Antibody Fv design against a DUF192 domain-containing protein

The target was a DUF192 domain-containing protein from Alphaproteobacteria.

Target sequence: MEERDVTVVTDDGEQHRFTVEVASTPEQQRRGMMFRESLAPDRGMIFIYEEERVASFWMRNTYIPLDMIFVRADGTIARIAENTIPLSETPYSSLEPVTIVFEIAGGRAAELGIEEGDRLVL

Starting Fv, numbered sequentially along each chain: VH: EVQLVESGAEVKKPGSSVKVSCKASGGIFSHMTITWVRQAPGQGLEWVGGFIIILGVVNYAQKFQGRVTITADESTSTAYMELTSLTSEDTAVYYCARLRFEDGKLKIPWGQGTLVTVSS VL: DIQLTQSPSSLSASVGDRVTITCQASQDVDADVNWYQQKPGKAPNLLIYDASILQTGVPSRFRGSGSGTDFTFTISSLQPEDIATYYCQQIWNLVLTFGQGTRLEIK

This is the structural model for those sequences.
């Protein structure tokens, strides 16, 4: 799976860098973080869409808690589903059109002060 | 590399219990997901149960609910499957396996299997 | 409870034949289906995961396809070492379901 660096820039100007896997194929996007045993604090996964859509993600076969960060086309964070529940079949929705879903270890967004309105820079 | 080594073959009487061990080497044991599958002679594969160790989540196949207990001992990196109230229909090879996704690939290492024979 | 039904339950074929085995799930399981090969006296060996992705080191004559409820496993040209029992298997939040198996023999 391809990897790249991304940075979250908070409203107060702090920068938090992550090295992420890029889920680019339909199979990679379907699998996501399924069956992963751990996720390092500076690691994650991004799902990039060519067109805006309301994203809907669940925790089927996902053993680790995640923060699901939904990012608008202009790069601003629209919503964060924090500390998603492992194995939960209840979908987490962006609730509005987004172009990126950015997944990191559950609790990391709160730990770093990452909030709605912050910006993801690729 | 992760290896799973199971306990030796056992002969049991009907009505007794058996506890099969599965020792893992390599990797961080508390992060593992261990599953148990059995196979009676000449029969297909049958899931018994599984354990996501770090979450403390255990699921059992409905057929075994009430007779099976799956546990783990982190100090010895060993998972256990205990089956009670044995009958001759429980005669099978019992496998442990690890469910993991690594380096973009699903890997399922299996133990060597433990033959449990239930006879009077 | 999800049930997986394999067809056929047993199959005889000649070396070089194309072999096809099907697996039908009682409900939509997306593409979370694996295929295993098991030889007598051995633990099962994972051949295919995500319905269609070959495990490392698995010969290209093996192929899987399908999504939803209907899945297919194919050996394009049967080899003598392919004599085994084949299982489909799905995973739903730690719950595993196996098909009943398909025993493959050489004529």
């Amino acid at each position: 799976m391809e990897e790249r660096d991304v940075t979250v820039v908070t409203d107060d100007g702090e920068q938090h860098r992550f090295t992420v896997e890029v889920a680019s194929t339909p199979e990679q996007q379907r699998r996501g973080m399924m069956f992963r045993e751990s996720l390092a604090p500076d690691r994650g996964m991004i799902f990039i869409y060519e067109e805006e859509r309301v994203a809907s993600f669940w925790m089927r076969n996902t053993y680790i808690p995640l923060d699901m960060i939904f990012v608008r086309a202009d790069g601003t964070i629209a919503r964060i589903a924090e500390n998603t529940i492992p194995l939960s079949e209840t979908p987490y929705s962006s609730l509005e059109p987004v172009t990126i879903v950015f997944e990191i270890a559950g609790g990391r967004a709160a730990e770093l002060g990452i909030e709605e309105g912050d910006r993801l820079v690729l | 590399e992760v290896q799973l080594v199971e306990s030796g073959a056992e002969v049991k009487k009907p009505g007794s219990s058996v506890k099969v061990s599965c020792k893992a080497s390599g990797g961080i044991f508390s992060h593992m997901t261990i599953t148990w599958v059995r196979q009676a002679p000449g029969q297909g594969l049958e899931w018994v149960g599984g354990f996501i160790i770090i979450l403390g989540v255990v699921n059992y196949a409905q057929k075994f609910q009430g007779r099976v207990t799956i546990t783990a001992d982190e100090s010895t990196s060993t998972a256990y499957m205990e089956l009670t109230s044995l009958t001759s229909e429980d005669t099978a090879v019992y496998y442990c396996a690890r469910l993991r996704f690594e380096d973009g690939k699903l890997k399922i290492p299996w133990g060597q299997g433990t033959l449990v024979t239930v006879s009077s | 409870d999800i049930q997986l039904t394999q067809s056929p339950s047993s199959l005889s074929a000649s070396v070089g034949d194309r072999v096809t085995i099907t697996c039908q799930a009682s409900q939509d399981v997306d593409a979370d289906v694996n295929w295993y090969q098991q030889k007598p006296g051995k633990a099962p060996n994972l051949l295919i995961y995500d319905a269609s992705i070959l495990q490392t080191g698995v010969p290209s004559r093996f192929r899987g396809s399908g999504s939803g409820t209907d899945f297919t496993f194919t050996i394009s040209s049967l080899q003598p070492e392919d004599i085994a029992t084949y299982y489909c298997q799905q995973i739903w939040n730690l719950v595993l379901t196996f098909g009943q198996g398909t025993r493959l023999e050489i004529k």

All structures and binding changes described here were computed, not observed in experiments.

The predicted effect of VH H31A/R100T was plainly stronger binding. His31 and Arg100 had only grazed the target, whereas Ala31 and Thr100 both packed against target Glu37, and Thr100 hydrogen-bonded to it. VH Leu99 also gained contact with target Phe35. Shorter side chains may have let this loop sit closer, though neither mutation was tested alone. The mutant became the reference.

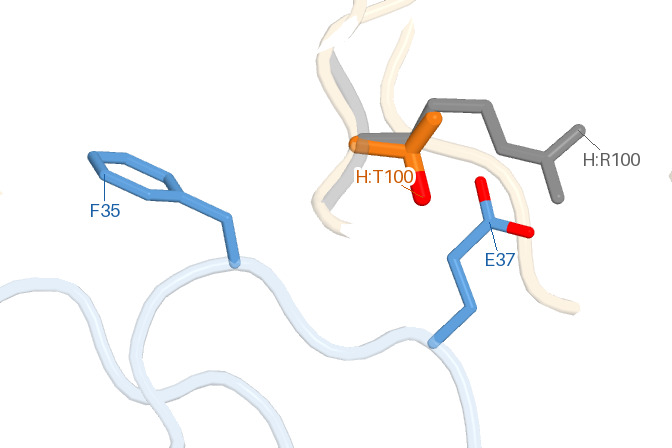
VH R100T beside target Phe35 and Glu37, with the old side chain gray, the new one orange and target residues blue. Here and below, any dashes link polar atoms that lie close in one sampled model; the discussion ignores those that don't recur across predictions.

Engineered into the reference, VL V29L/I91Y was predicted to leave binding about the same. Leu29 made no steady contact. Tyr91 kept the packing on target Phe35 and lay against Asn61, but lost the backbone hydrogen bond Ile91 had made to that residue. The reference stayed.

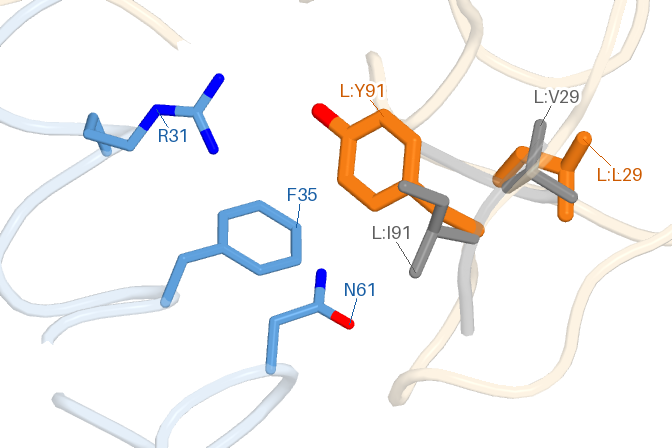
VL V29L/I91Y with target Arg31, Phe35 and Asn61.

With VL N93S, the predicted result was a clear improvement in binding. Asn93 had hydrogen-bonded to target Asn61 and Leu87, while Ser93 merely brushed Arg60. Its neighbors took over: the VL Trp92 backbone bonded to target Arg60 and Asn61, and VL Leu94 packed on Leu87. The smaller residue perhaps let CDR-L3 settle better, outweighing several lost polar contacts. N93S was carried forward.

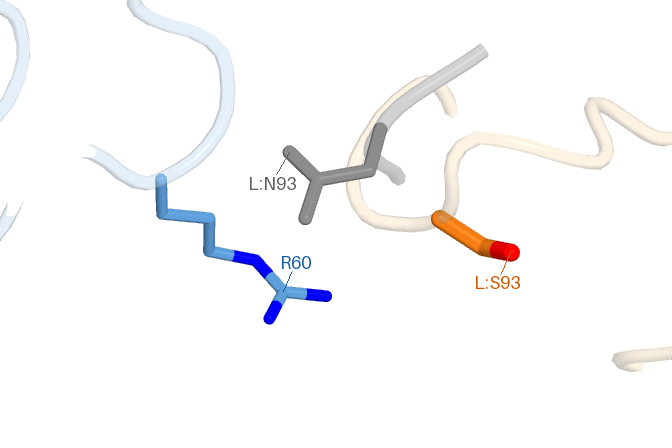
VL N93S near target Arg60, with the old binder laid onto the new pose.

The expected effect of VH L55F with VL D30T was far weaker binding. Leu55 had rested on target Tyr63, Pro86 and Leu87, and Asp30 had formed a salt bridge with target Arg30. The mutant could not be placed reliably, so crowding by the ring and loss of the charge both remained possible causes. It was dropped.

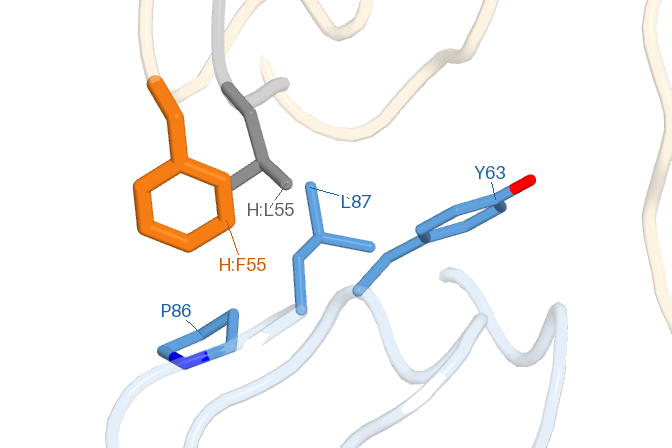
VH L55F with target Tyr63, Pro86 and Leu87.

Introducing VH D103G/G104D plainly tightened predicted binding. Neither of these CDR-H3 positions had held a steady contact. Now the Gly103 backbone hydrogen-bonded to target Arg36, while Asp104 packed on target Met1 and bonded to Gln28. Moving the flexible glycine may have helped the loop turn toward the target. Both mutations entered the reference.

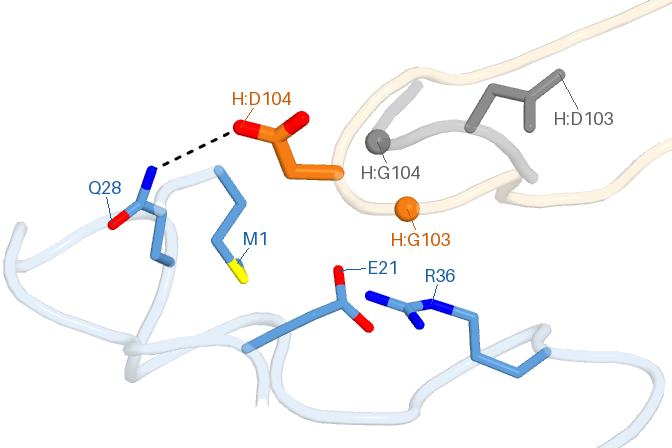
VH D103G/G104D with target Met1, Glu21, Gln28 and Arg36.

With VH I52V/L55I, the computed result was a clear loss of binding. Val52 still touched target Tyr63, and Ile55 still reached Tyr63, Pro86 and Leu87. The unchanged contacts did not explain the loss, although a shorter or differently branched side chain might fit this hydrophobic patch less snugly. The reference was retained.

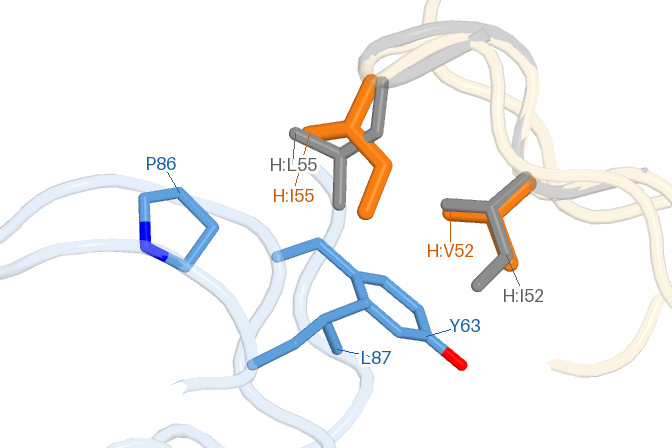
VH I52V/L55I against target Tyr63, Pro86 and Leu87.

The modelled effect of VL W92R was much weaker binding. Trp92 had packed on target Trp58 and Arg60. Arg92 gained a salt bridge to target Glu89, but lost Trp58 and put a positive charge beside Arg60. The new ion pair apparently could not make up for repulsion and lost aromatic packing, and Trp92 stayed.

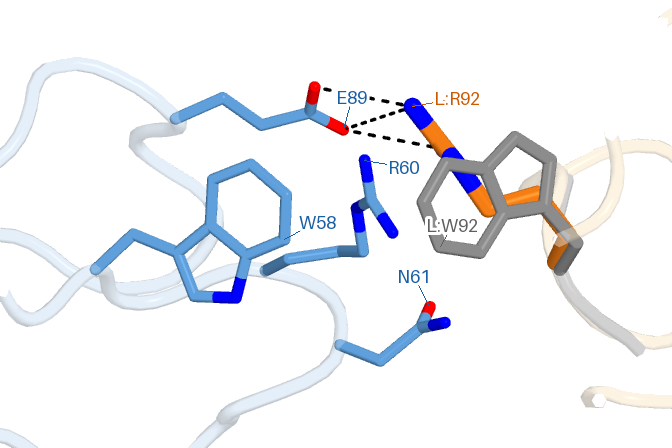
VL W92R among target Trp58, Arg60, Asn61 and Glu89.

Built into the reference, VL A31L/I91K was predicted to loosen binding severely. Ala31 had made a backbone hydrogen bond to target Arg30, and Ile91 had packed on target Phe35. No dependable complex emerged. Lysine seemed a poor match for an aromatic partner on an arginine-rich surface, but the bulkier Leu31 could also have contributed. Neither was kept.

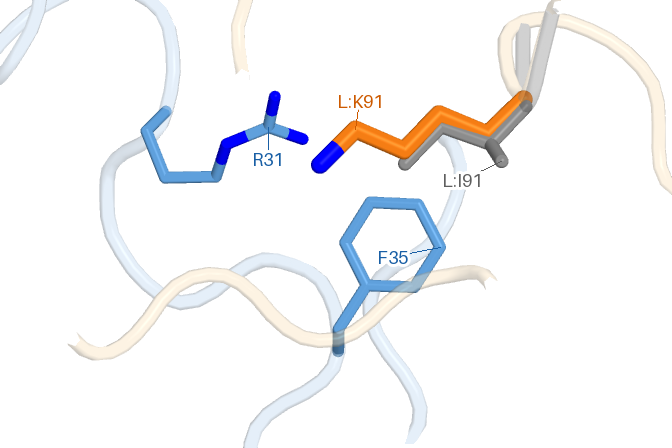
VL I91K near target Arg31 and Phe35, with the mutant laid onto the earlier design's pose.

With VH I52V/L99Q, the expected result was a large loss of binding. Val52 again kept its contact with target Tyr63, while polar Gln99 gave up the packing of Leu99 on target Phe35. That suggested position 99 needed a hydrophobic side chain, although I52V had now appeared in two mutants predicted to bind less well and might have shared the cost. The reference was unchanged.

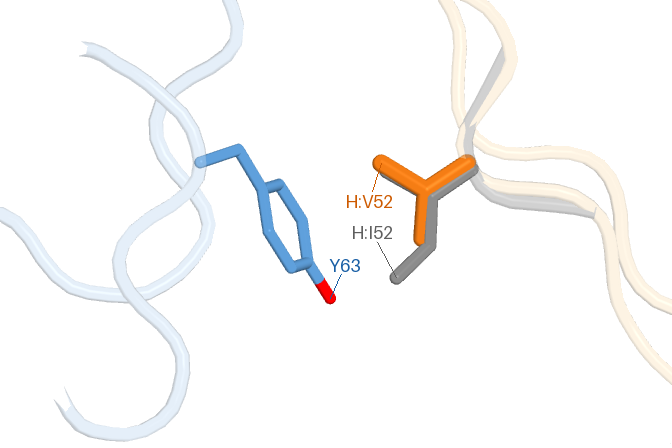
VH I52V beside target Tyr63.

The computed effect of VH T100F was plainly stronger binding. Thr100 had packed on target Glu37 and hydrogen-bonded to the Phe35 backbone. Phe100 kept only the packing, so its broad ring presumably covered the carbon portion of Glu37 well enough to outweigh the lost bond. This mutant became the reference.

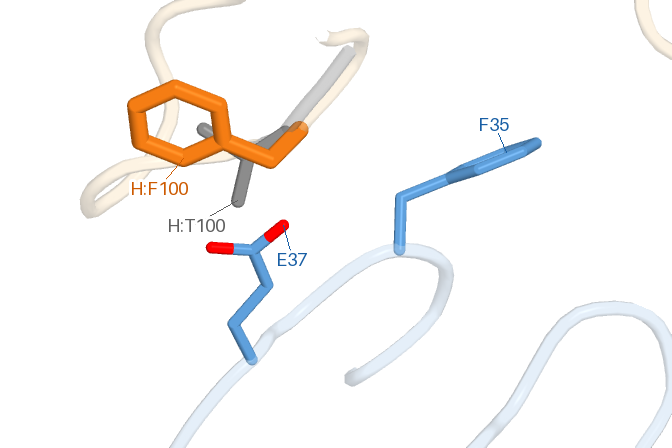
VH T100F with target Phe35 and Glu37.

Together, VH G103D and VL A31W clearly loosened predicted binding. Asp103 lost the backbone bond from Gly103 to target Arg36. Trp31 packed on target Arg30 as Ala31 had, but VL Asp30 and Asp32 both lost their salt bridges to that arginine, possibly displaced by the large ring. Either mutation could have been responsible, and both were discarded.

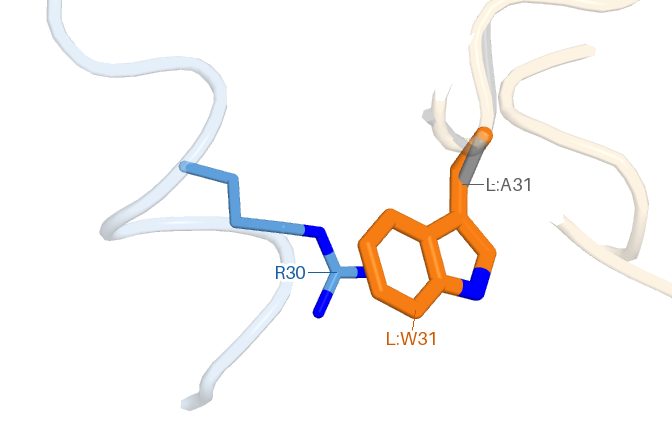
VL A31W against target Arg30.

With VH G103V alone, the predicted result was a steep loss of binding. Gly103 had bonded to target Arg36 through its backbone, and the valine mutant had no convincing placement. Together with the two Asp103 comparisons, this suggested that the turn needed glycine's flexibility or lack of bulk. Gly103 was retained.

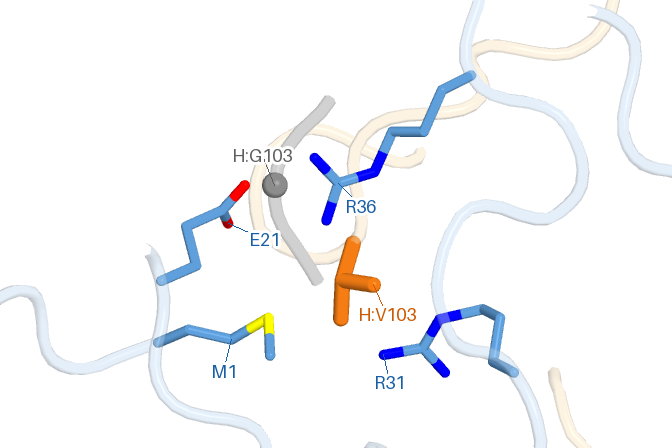
VH G103V near target Met1, Glu21, Arg31 and Arg36, with the mutant laid onto the earlier design's pose.

The predicted effect of VL I91W was far weaker binding. Trp91 preserved the Ile91 contacts with target Phe35 and Asn61, but VL Asp30 and Ala31 lost their hold on target Arg30. Since tyrosine had been tolerated here alongside V29L, the still larger indole may have exceeded the available room and shifted CDR-L1. Ile91 stayed.

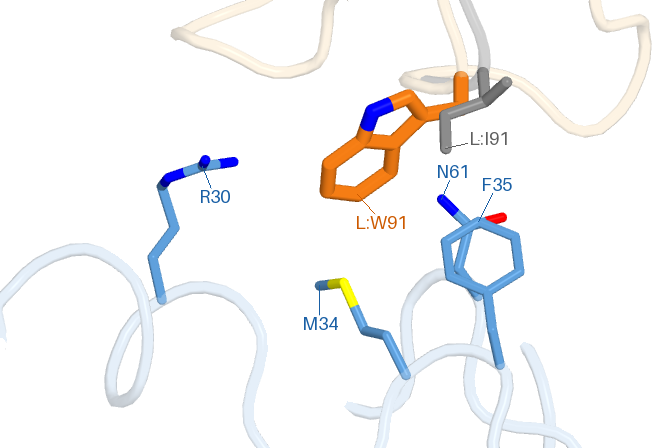
VL I91W with target Arg30, Met34, Phe35 and Asn61.

Placed in the reference, VH F100L plainly loosened predicted binding. Leu100 scarcely reached target Glu37, on which Phe100 had packed. Backbone hydrogen bonds from VH Thr33 to Glu37 and from VH Phe101 to target Phe35 also disappeared. The ring seemed to support this region in a way that hydrophobicity alone did not, and Phe100 was kept.

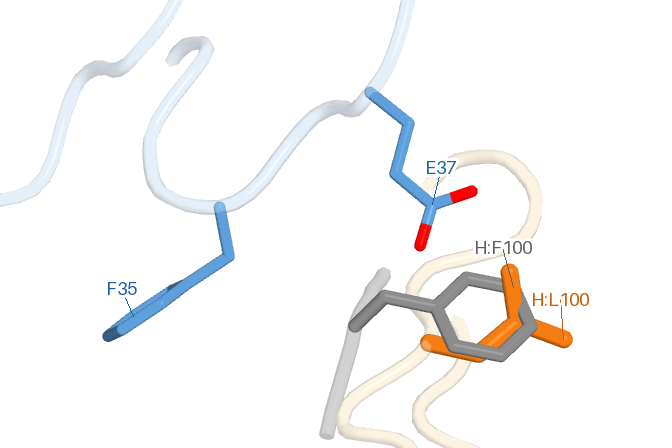
VH F100L with target Phe35 and Glu37.

With VH A31Q/F101D, the expected result was little change in binding. Gln31 only skimmed target Glu37, and VH Thr33 lost its bond there. Asp101 replaced the packing of Phe101 on target Arg31 with salt bridges to Arg31 and Arg36, while keeping its backbone bond to Phe35. Gains and losses may have cancelled, and the reference stood.

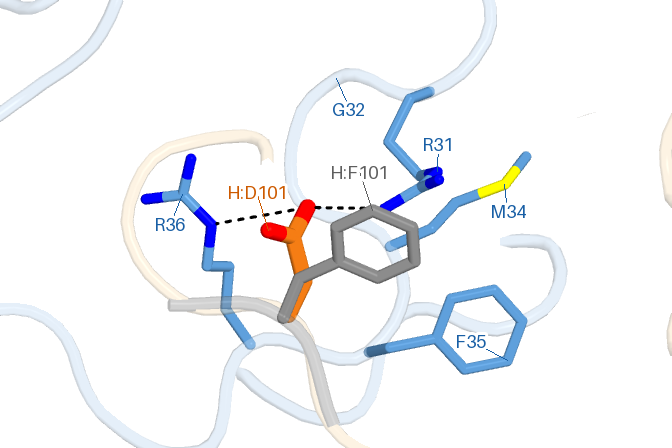
VH F101D among target Arg31, Gly32, Met34, Phe35 and Arg36.

The best design carried VH H31A/R100F/D103G/G104D and VL N93S. It had a confidently modelled interface and was predicted to bind far better than the starting Fv.

Final sequence: VH: EVQLVESGAEVKKPGSSVKVSCKASGGIFSAMTITWVRQAPGQGLEWVGGFIIILGVVNYAQKFQGRVTITADESTSTAYMELTSLTSEDTAVYYCARLFFEGDKLKIPWGQGTLVTVSS VL: DIQLTQSPSSLSASVGDRVTITCQASQDVDADVNWYQQKPGKAPNLLIYDASILQTGVPSRFRGSGSGTDFTFTISSLQPEDIATYYCQQIWSLVLTFGQGTRLEIK

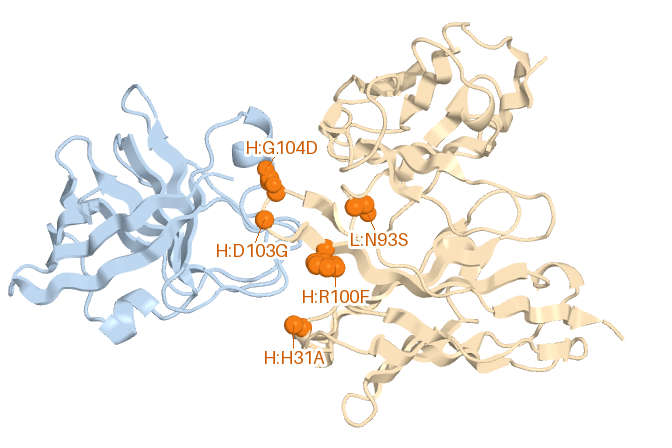
The final complex, with the target pale blue, the binder pale orange and side chains differing from the start as orange spheres.

Overall, the predictions favored close packing on the target's Phe35 to Glu37 loop. VH Leu99 and VL Ile91 supplied hydrophobic contact with Phe35, while Glu37 took an aromatic ring from VH Phe100 and a salt bridge from VH Arg98. Glycine was preferred at VH 103, next to Asp104. VH 101 accepted either phenylalanine or, alongside A31Q, aspartate.

Elsewhere, the favored design kept VH Ile52 and Leu55 on the target's Tyr63 patch and VL Trp92 on target Trp58 and Arg60, followed by a small serine at VL 93. VL Asp30, Asp32 and Asp50 matched the charges of target Arg30 and Arg31. The predictions argued most directly against arginine at VL 92, tryptophan at VL 91, valine at VH 103 and leucine in place of VH Phe100. Paired mutations also cautioned against bulk at VL 31, lysine at VL 91, a polar residue at VH 99 and reshaping VH 52 or 55.